Biochemist: The target is a HIT domain-containing protein from Pseudomonadota: MSPSAWSLHPTLEKDTISIGDLPLSRVLVIKDANYPWLLLVPRRPDAVEIIDLNEIEQAQLTTEINRVARALKEITKPDKLNIAALGNVVPQLHVHIIARRTTDAAWPRPVWGAVPPLAHDPQEVEAFIAALRRKIWLS

The starting nanobody, numbered sequentially like the target, is: QLQLVESGGGLVQAGGSMRLSCAASGFVRILGIGWHRQAPGKQRELVAKIGVLLTYYDDSVKGRFTISRDNTKNTVYLQMNSLKVEDTAVYYCAADVLLDKKTYYYWGQGTQVTVSS

Predicted starting complex, target first:
């Protein structure tokens, strides 16, 4: 059976813009202009926890996290990255990669629940996605 | 209250350099901050801006101007190198500010930059 048995959770699909696929994960931008906020979603059916992935897949996930995090850091030049997997609301395994600044809406706290989501400027987010694609797939 | 104060303008010869400063005070949440300019008889145009996702530069200043922000002093700078006569304008600091779930655009009073040949 093909990998098409996997599908992105509807809540994640609603709340994100897809940027592209790496060998294991789909890379997405969260629709919240308060933070530069990316997701990686391993395209493994029924994965809920990182430990549901085998050792090869876990190593690949780490490689993909590093690649995306490096690109985000270079583009946004943050004070800190936050990298986390939660899953209390959406159990489908997904990894957050968030560029944090000491001036952002939630500093020093985690971003969850701090302020309502804010719509992106369409031109800014389009340029951001283009820059991410170049760093992640073309460099 | 909410205030943007520019400094650093003046007269400079073509090919020279100048640094503008903008001190921001009284703001709760700044989503973006940068510089616009208005030459005589022209509309105000965006020069450079630090946004949440990206830093923007107008094509006419790329490679010559650098915008930066001092996180500790709530100050933004515009370093202008290789200045040209066409860079002559009043330069305004401007910020997108989030207050009570609404976005507002605030302007400084402007500082004159004159580039002589």
């Amino acid at each position: 059976m093909s990998p098409s048995a996997w599908s992105l959770h509807p809540t994640l699909e609603k709340d994100t813009i897809s940027i592209g696929d790496l060998p294991l994960s789909r890379v997405l931008v969260i629709k919240d202009a308060n933070y530069p906020w990316l997701l990686l979603v391993p395209r493994r059916p029924d994965a809920v926890e990182i430990i549901d992935l085998n050792e090869i897949e876990q190593a690949q996930l780490t490689t993909e996290i590093n690649r995306v995090a490096r690109a985000l850091k270079e583009i946004t030049k943050p004070d800190k990255l936050n990298i986390a997997a939660l899953g209390n609301v959406v159990p489908q395994l997904h990894v957050h990669i968030i560029a944090r600044r000491t001036t952002d809406a939630a500093w020093p706290r985690p971003v969850w629940g701090a302020v309502p989501p804010l719509a992106h400027d369409p031109q800014e987010v389009e340029a951001f996605i283009a820059a991410l694609r170049r760093k992640i797939w073309l460099s | 209250q909410l205030q943007l104060v520019e400094s650093g303008g003046g007269l400079v010869q073509a090919g020279g350099s100048m640094r503008l400063s903008c001190a921001a005070s009284g703001f709760v949440r700044i989503l973006g901050i940068g510089w616009h300019r208005q030459a005589p008889g022209k509309q105000r145009e965006l020069v450079a801006k630090i946004g949440v996702l990206l830093t923007y530069y107008d094509d006419s200043v790329k490679g010559r101007f650098t915008i930066s922000r001092d996180n500790t002093k709530n100050t933004v700078y515009l370093q202008m190198n290789s200045l040209k006569v066409e860079d002559t304008a009043v330069y305004y600091c401007a910020a997108d500010v989030l207050l009570d779930k609404k976005t507002y655009y605030y302007w400084g009073q402007g500082t004159q930059v004159t580039v002589s040949s």

Structural biologist: The structures and binding effects that follow may be plausible, but all are computed and none is measured.

Biochemist: If Tyr56Ile in CDR2 and Thr103Ile in CDR3 go into the binder, is the complex more or less stable?

Structural biologist: It is predicted to be more stable, so this candidate becomes the running best. The starting design cannot be placed reliably on the target. Now binder Ile56 rests against Glu124 on a target helix, and binder Ile103 grazes Leu118 in a target loop. The substitutions arrive together, so neither gets sole credit.

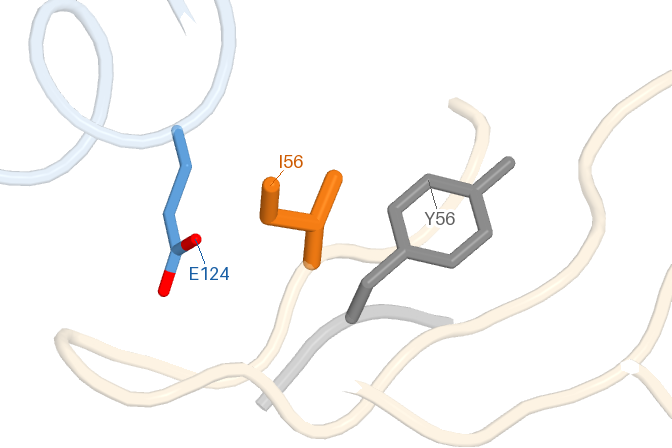
Tyr56Ile beside target Glu124, with the old side chain gray, the new one orange and the target residue blue. In every panel, a dashed line is a polar contact in that particular model; the description keeps to bonds found in a majority of the models.

Biochemist: Does Val52His, in CDR2, leave binding unchanged?

Structural biologist: No, predicted binding drops sharply, and valine stays. It sits against target Tyr35 and Pro36 while its backbone hydrogen-bonds to target Arg101 and Glu124. With histidine, no dependable binding mode emerges. A larger, polar ring probably fits poorly where the backbone comes so close.

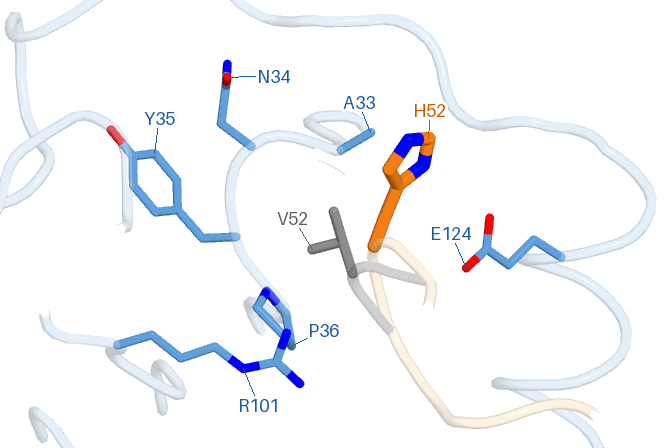
Val52His with target Ala33, Asn34, Tyr35, Pro36, Arg101 and Glu124.

Biochemist: Does Leu53Gln, next door, sacrifice binding strength?

Structural biologist: Yes, the predicted loss is large, so leucine is kept. It nestles among target Pro36, His120, Glu124, Val125 and Phe128, with a backbone hydrogen bond to Glu124. The glutamine candidate has no clear placement, plausibly because burying an amide in this largely hydrophobic pocket is costly.

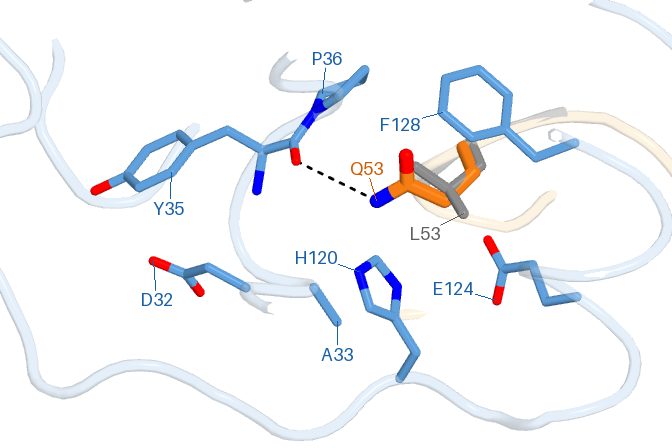
Leu53Gln among target residues including Pro36, His120, Glu124 and Phe128.

Biochemist: If we introduce Ile103Asp in CDR3, should we expect the binder to improve?

Structural biologist: No, expect a decline, and the running best stands. Isoleucine only brushes target Leu118, yet with aspartate the binder's position becomes uncertain. A negative charge may be unwelcome beside leucine, though so light a contact hardly explains the result.

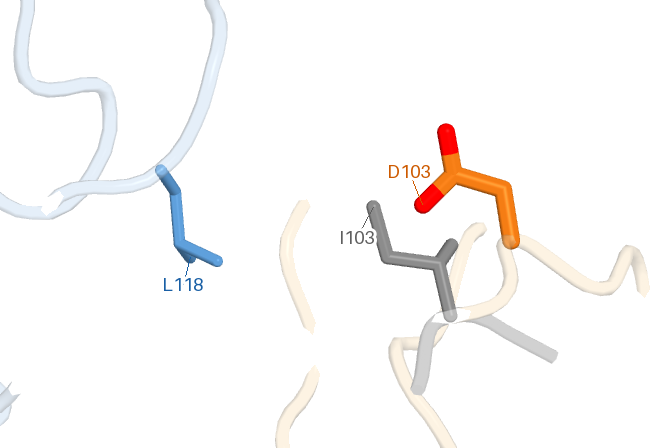
Ile103Asp beside target Leu118.

Biochemist: Is the Ile56Thr variant going to bind the target worse?

Structural biologist: No, about equally in the prediction, and isoleucine remains. Threonine gives up the contact with target Glu124, and the salt bridge from binder Lys49 to target Asp121 also disappears. Neither interaction seems essential in this candidate.

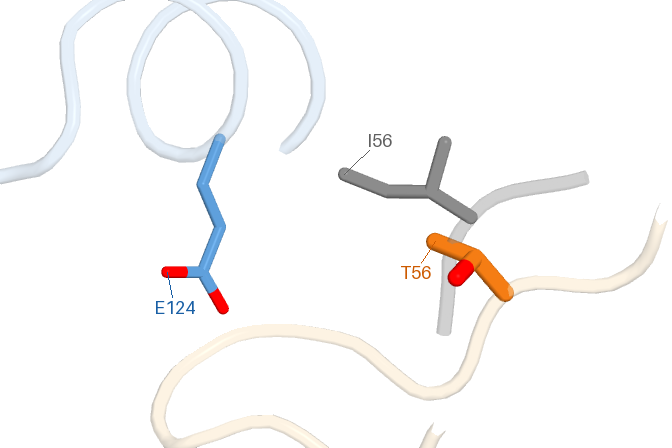
Ile56Thr beside target Glu124.

Biochemist: With Leu54Ile in CDR2, is the complex more or less stable?

Structural biologist: More stable, as modelled, and this is the new running best. Leucine lies against target Glu124, Ala127 and Phe128. Isoleucine keeps Ala127 and Phe128, reaches target Ile75 and makes a backbone hydrogen bond to Glu124. Binder Ile56 also gains target Gln123, and binder Ile103 settles onto target Leu118. Branching nearer the backbone may suit this helical surface and seat the whole binder better.

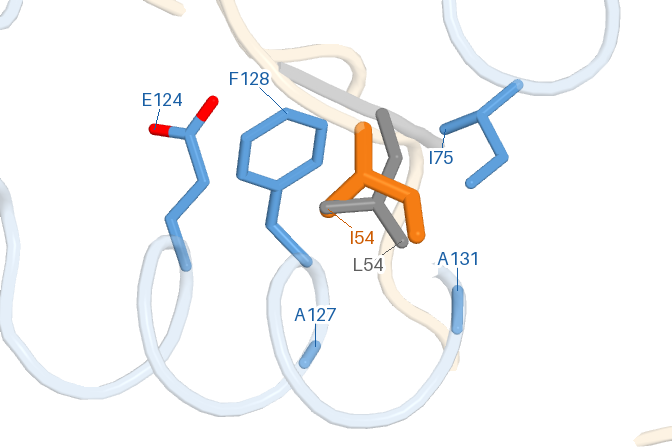
Leu54Ile with target Ile75, Glu124, Ala127, Phe128 and Ala131.

Biochemist: Does Lys101Gly, in CDR3, leave binding unchanged?

Structural biologist: Yes, predicted binding is essentially unchanged, and the substitution is not carried forward. Neither residue holds a lasting contact with the target. Binder Ile103 loses its packing against target Leu118, at no evident cost.

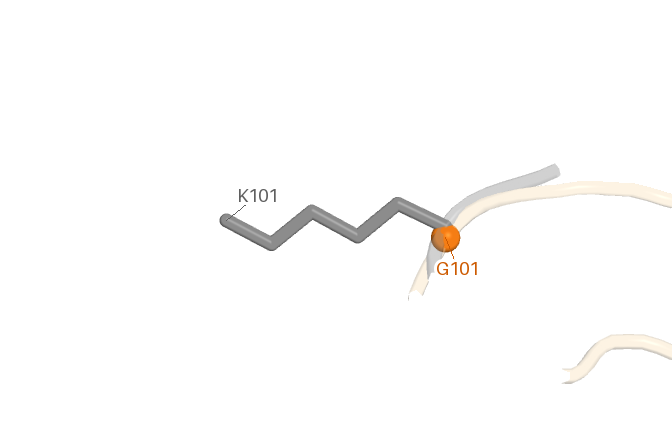
Lys101Gly, with no target residue close enough to draw.

Biochemist: Does Ile54Asn cost binding strength?

Structural biologist: Yes, a great deal by prediction, so isoleucine stays. It covers target Ile75, Ala127 and Phe128, whereas the asparagine candidate finds no convincing pose. Asparagine is not much smaller, which suggests that its polarity is what this hydrophobic patch rejects.

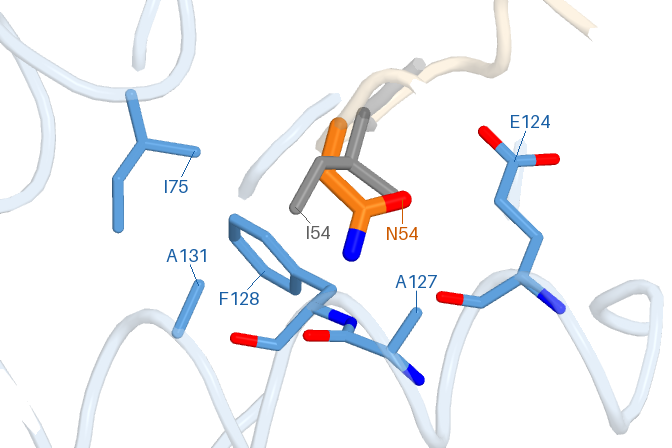
Ile54Asn laid onto the earlier design's pose, with target Ile75, Glu124, Ala127, Phe128 and Ala131.

Biochemist: Should we expect improvement from Lys49Asn and Ile56Arg together, both in CDR2?

Structural biologist: No, expect a steep decline, and neither is adopted. In the running best, Lys49 forms a salt bridge with target Asp121, and Ile56 lies along target Gln123, Glu124 and Ala127. The candidate cannot be positioned with confidence. Asparagine lacks the charge for that bridge, and arginine may crowd the helix, but their effects cannot be separated.

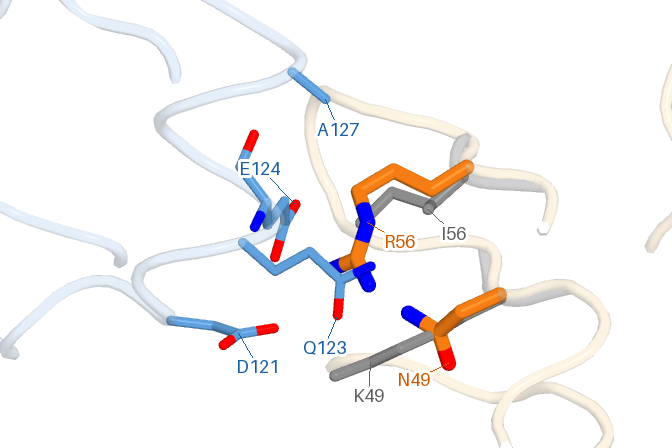
Lys49Asn and Ile56Arg laid onto the earlier design's pose, with target Asp121, Gln123, Glu124 and Ala127.

Biochemist: Is the Leu53Tyr variant going to bind worse?

Structural biologist: Yes, it is predicted to bind far worse, and leucine is retained. Tyrosine touches the same pocket residues and keeps the backbone hydrogen bond to target Glu124. However, binder Val52 loses target Tyr35, and binder Ile56 loses target Gln123. The bigger ring may nudge the loop out of place, although the contacts only partly account for so large a drop.

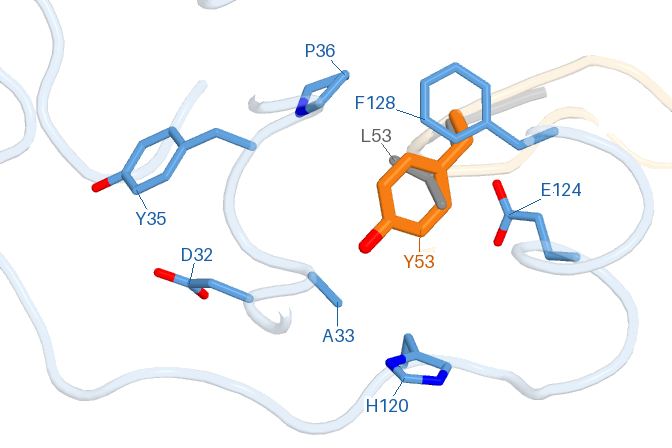
Leu53Tyr among target residues including Tyr35, Pro36, His120, Glu124 and Phe128.

Biochemist: If Arg29Ser in CDR1 and Lys49Arg in CDR2 go in, is the complex more or less stable?

Structural biologist: Much less stable, as computed, so the running best holds. Arg29 hydrogen-bonds to target Asn34 and leans on target Ala105, while Lys49 pairs with target Asp121. With both replaced, there is no trustworthy pose. Serine probably lacks the reach at 29, and arginine keeps the charge at 49 but changes its shape. Either or both could be responsible.

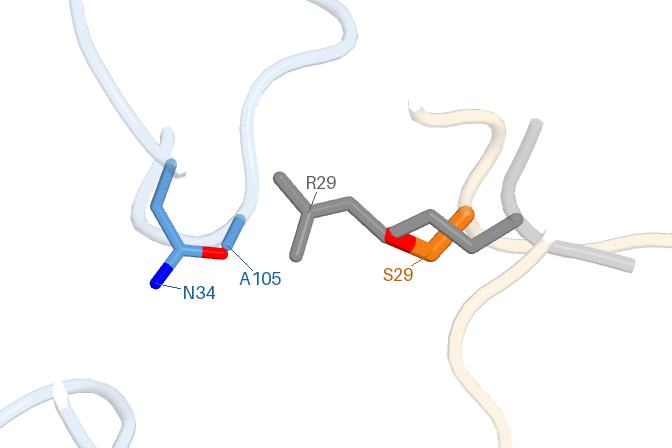
Arg29Ser with target Asn34 and Ala105.

Biochemist: Does Ile56Leu leave binding as it is?

Structural biologist: Yes, modelled binding is about the same, and isoleucine stays. Leucine keeps target Gln123 and Glu124 but misses Ala127, and binder Ile103 loosens from target Leu118. Taken with the threonine result, this suggests some latitude at position 56.

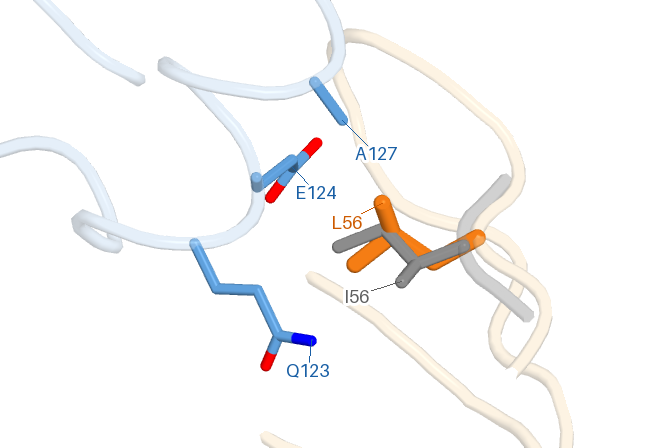
Ile56Leu with target Gln123, Glu124 and Ala127.

Biochemist: Does Leu53Ile sacrifice binding strength?

Structural biologist: Yes, predicted strength falls heavily, and the substitution is dropped. Leucine's fit between target Pro36, His120 and the helix bearing Phe128 gives way to an uncertain placement. Isoleucine is just as large and similarly hydrophobic, so alongside glutamine and tyrosine it implies that the pocket selects for leucine's shape.

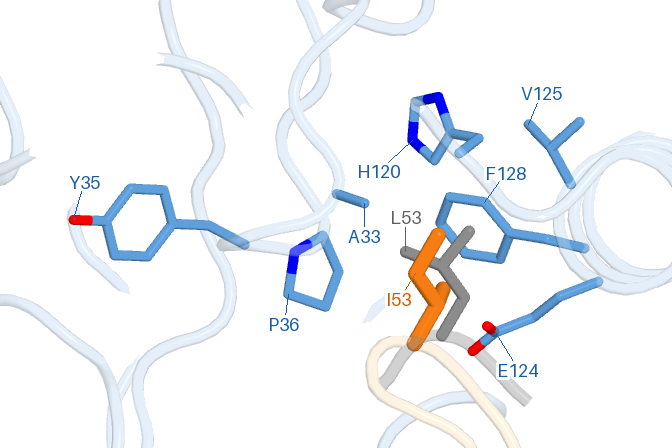
Leu53Ile among target residues including Pro36, His120, Glu124, Val125 and Phe128.

Biochemist: If we introduce Asp96Arg in CDR3, should the binder improve?

Structural biologist: Yes, improvement is expected, and this candidate becomes the running best. Aspartate has no persistent target contact. Arginine hydrogen-bonds to the backbone of target Ala119 and lies against target Asp121. Its length probably lets it reach that loop, and replacing a negative charge with a positive one near Asp121 may also help.

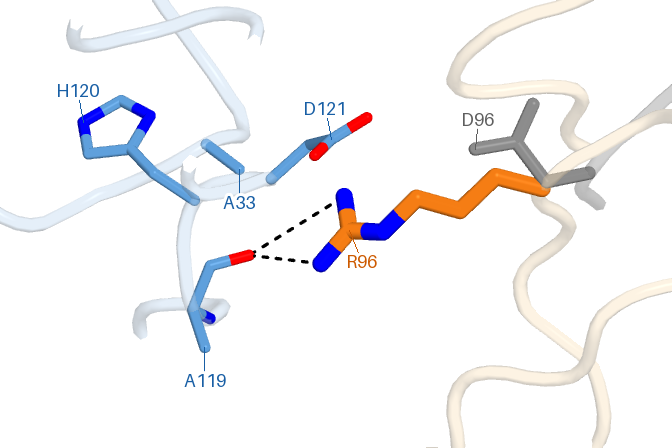
Asp96Arg with target Ala33, Ala119, His120 and Asp121.

Biochemist: With Arg96 in the binder, is the Lys101Gly variant going to bind worse?

Structural biologist: No, it is again predicted to bind about equally, and lysine remains. Neither residue engages the target consistently, so there seems little to lose by removing the side chain.

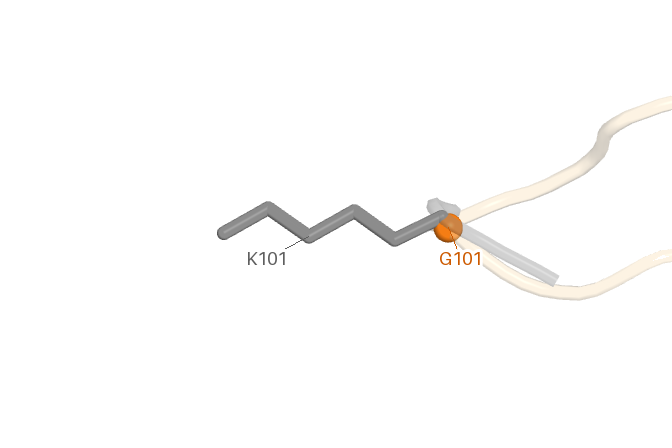
Lys101Gly, with no target residue near enough to show.

Biochemist: And with Leu98Ser in CDR3, is the complex more or less stable?

Structural biologist: More stable in the prediction, so serine is carried forward. Leucine presses against target Leu118, which serine only skims. In exchange, binder Lys101 meets target Pro116 and binder Ile103 gains target Ala119. The smaller residue may let the rest of CDR3 settle closer to the target loop.

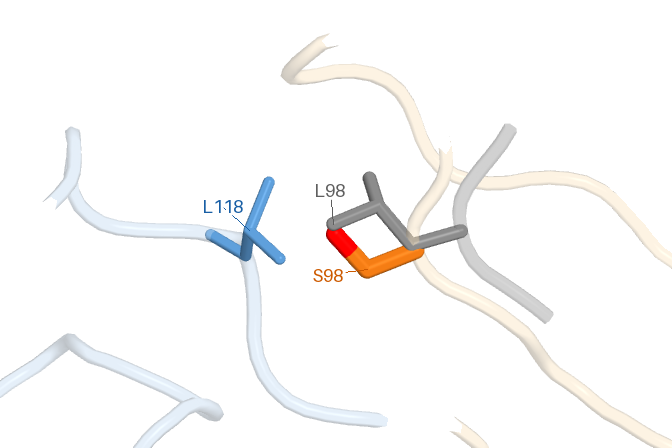
Leu98Ser beside target Leu118.

Biochemist: Which candidate is best overall?

Structural biologist: That last one, which combines Leu54Ile, Tyr56Ile, Asp96Arg, Leu98Ser and Thr103Ile. It is predicted to bind far better than the start, with a confidently modelled interface. Its sequence is: QLQLVESGGGLVQAGGSMRLSCAASGFVRILGIGWHRQAPGKQRELVAKIGVLITIYDDSVKGRFTISRDNTKNTVYLQMNSLKVEDTAVYYCAARVSLDKKIYYYWGQGTQVTVSS

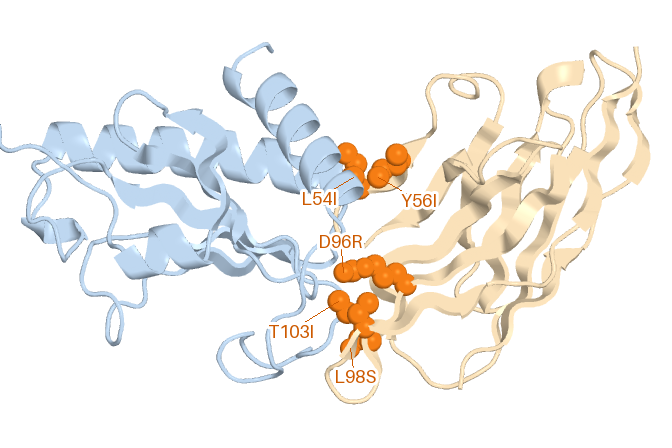
The whole final complex, with the target pale blue, the binder pale orange and side chains that differ from the start as orange spheres.

Biochemist: So what does this target want from a binder?

Structural biologist: The predictions favor a closely fitted, aliphatic CDR2. That means compact Val52 against target Tyr35 and Pro36, Leu53 in the pocket by target His120, Val125 and Phe128, and Ile54 on target Ile75, Ala127 and Phe128. Backbone hydrogen bonds tie this stretch to target Arg101 and Glu124. Binder position 56 is more forgiving, with leucine or threonine doing about as well as isoleucine.

In CDR3, they favor a long, positive residue at 96 reaching target Ala119 and Asp121, a small serine at 98, and isoleucine over aspartate at 103, beside target Leu118. Binder position 101 tolerates glycine in both candidates that carry it, though neither has Ser98. Binder Arg29 and Lys49 supply polar contacts to target Asn34 and Asp121 and look worth keeping, although neither is changed alone.

The predictions argue most clearly against histidine at binder position 52, polar amides at 53 or 54, and a bulkier or differently branched side chain in place of Leu53.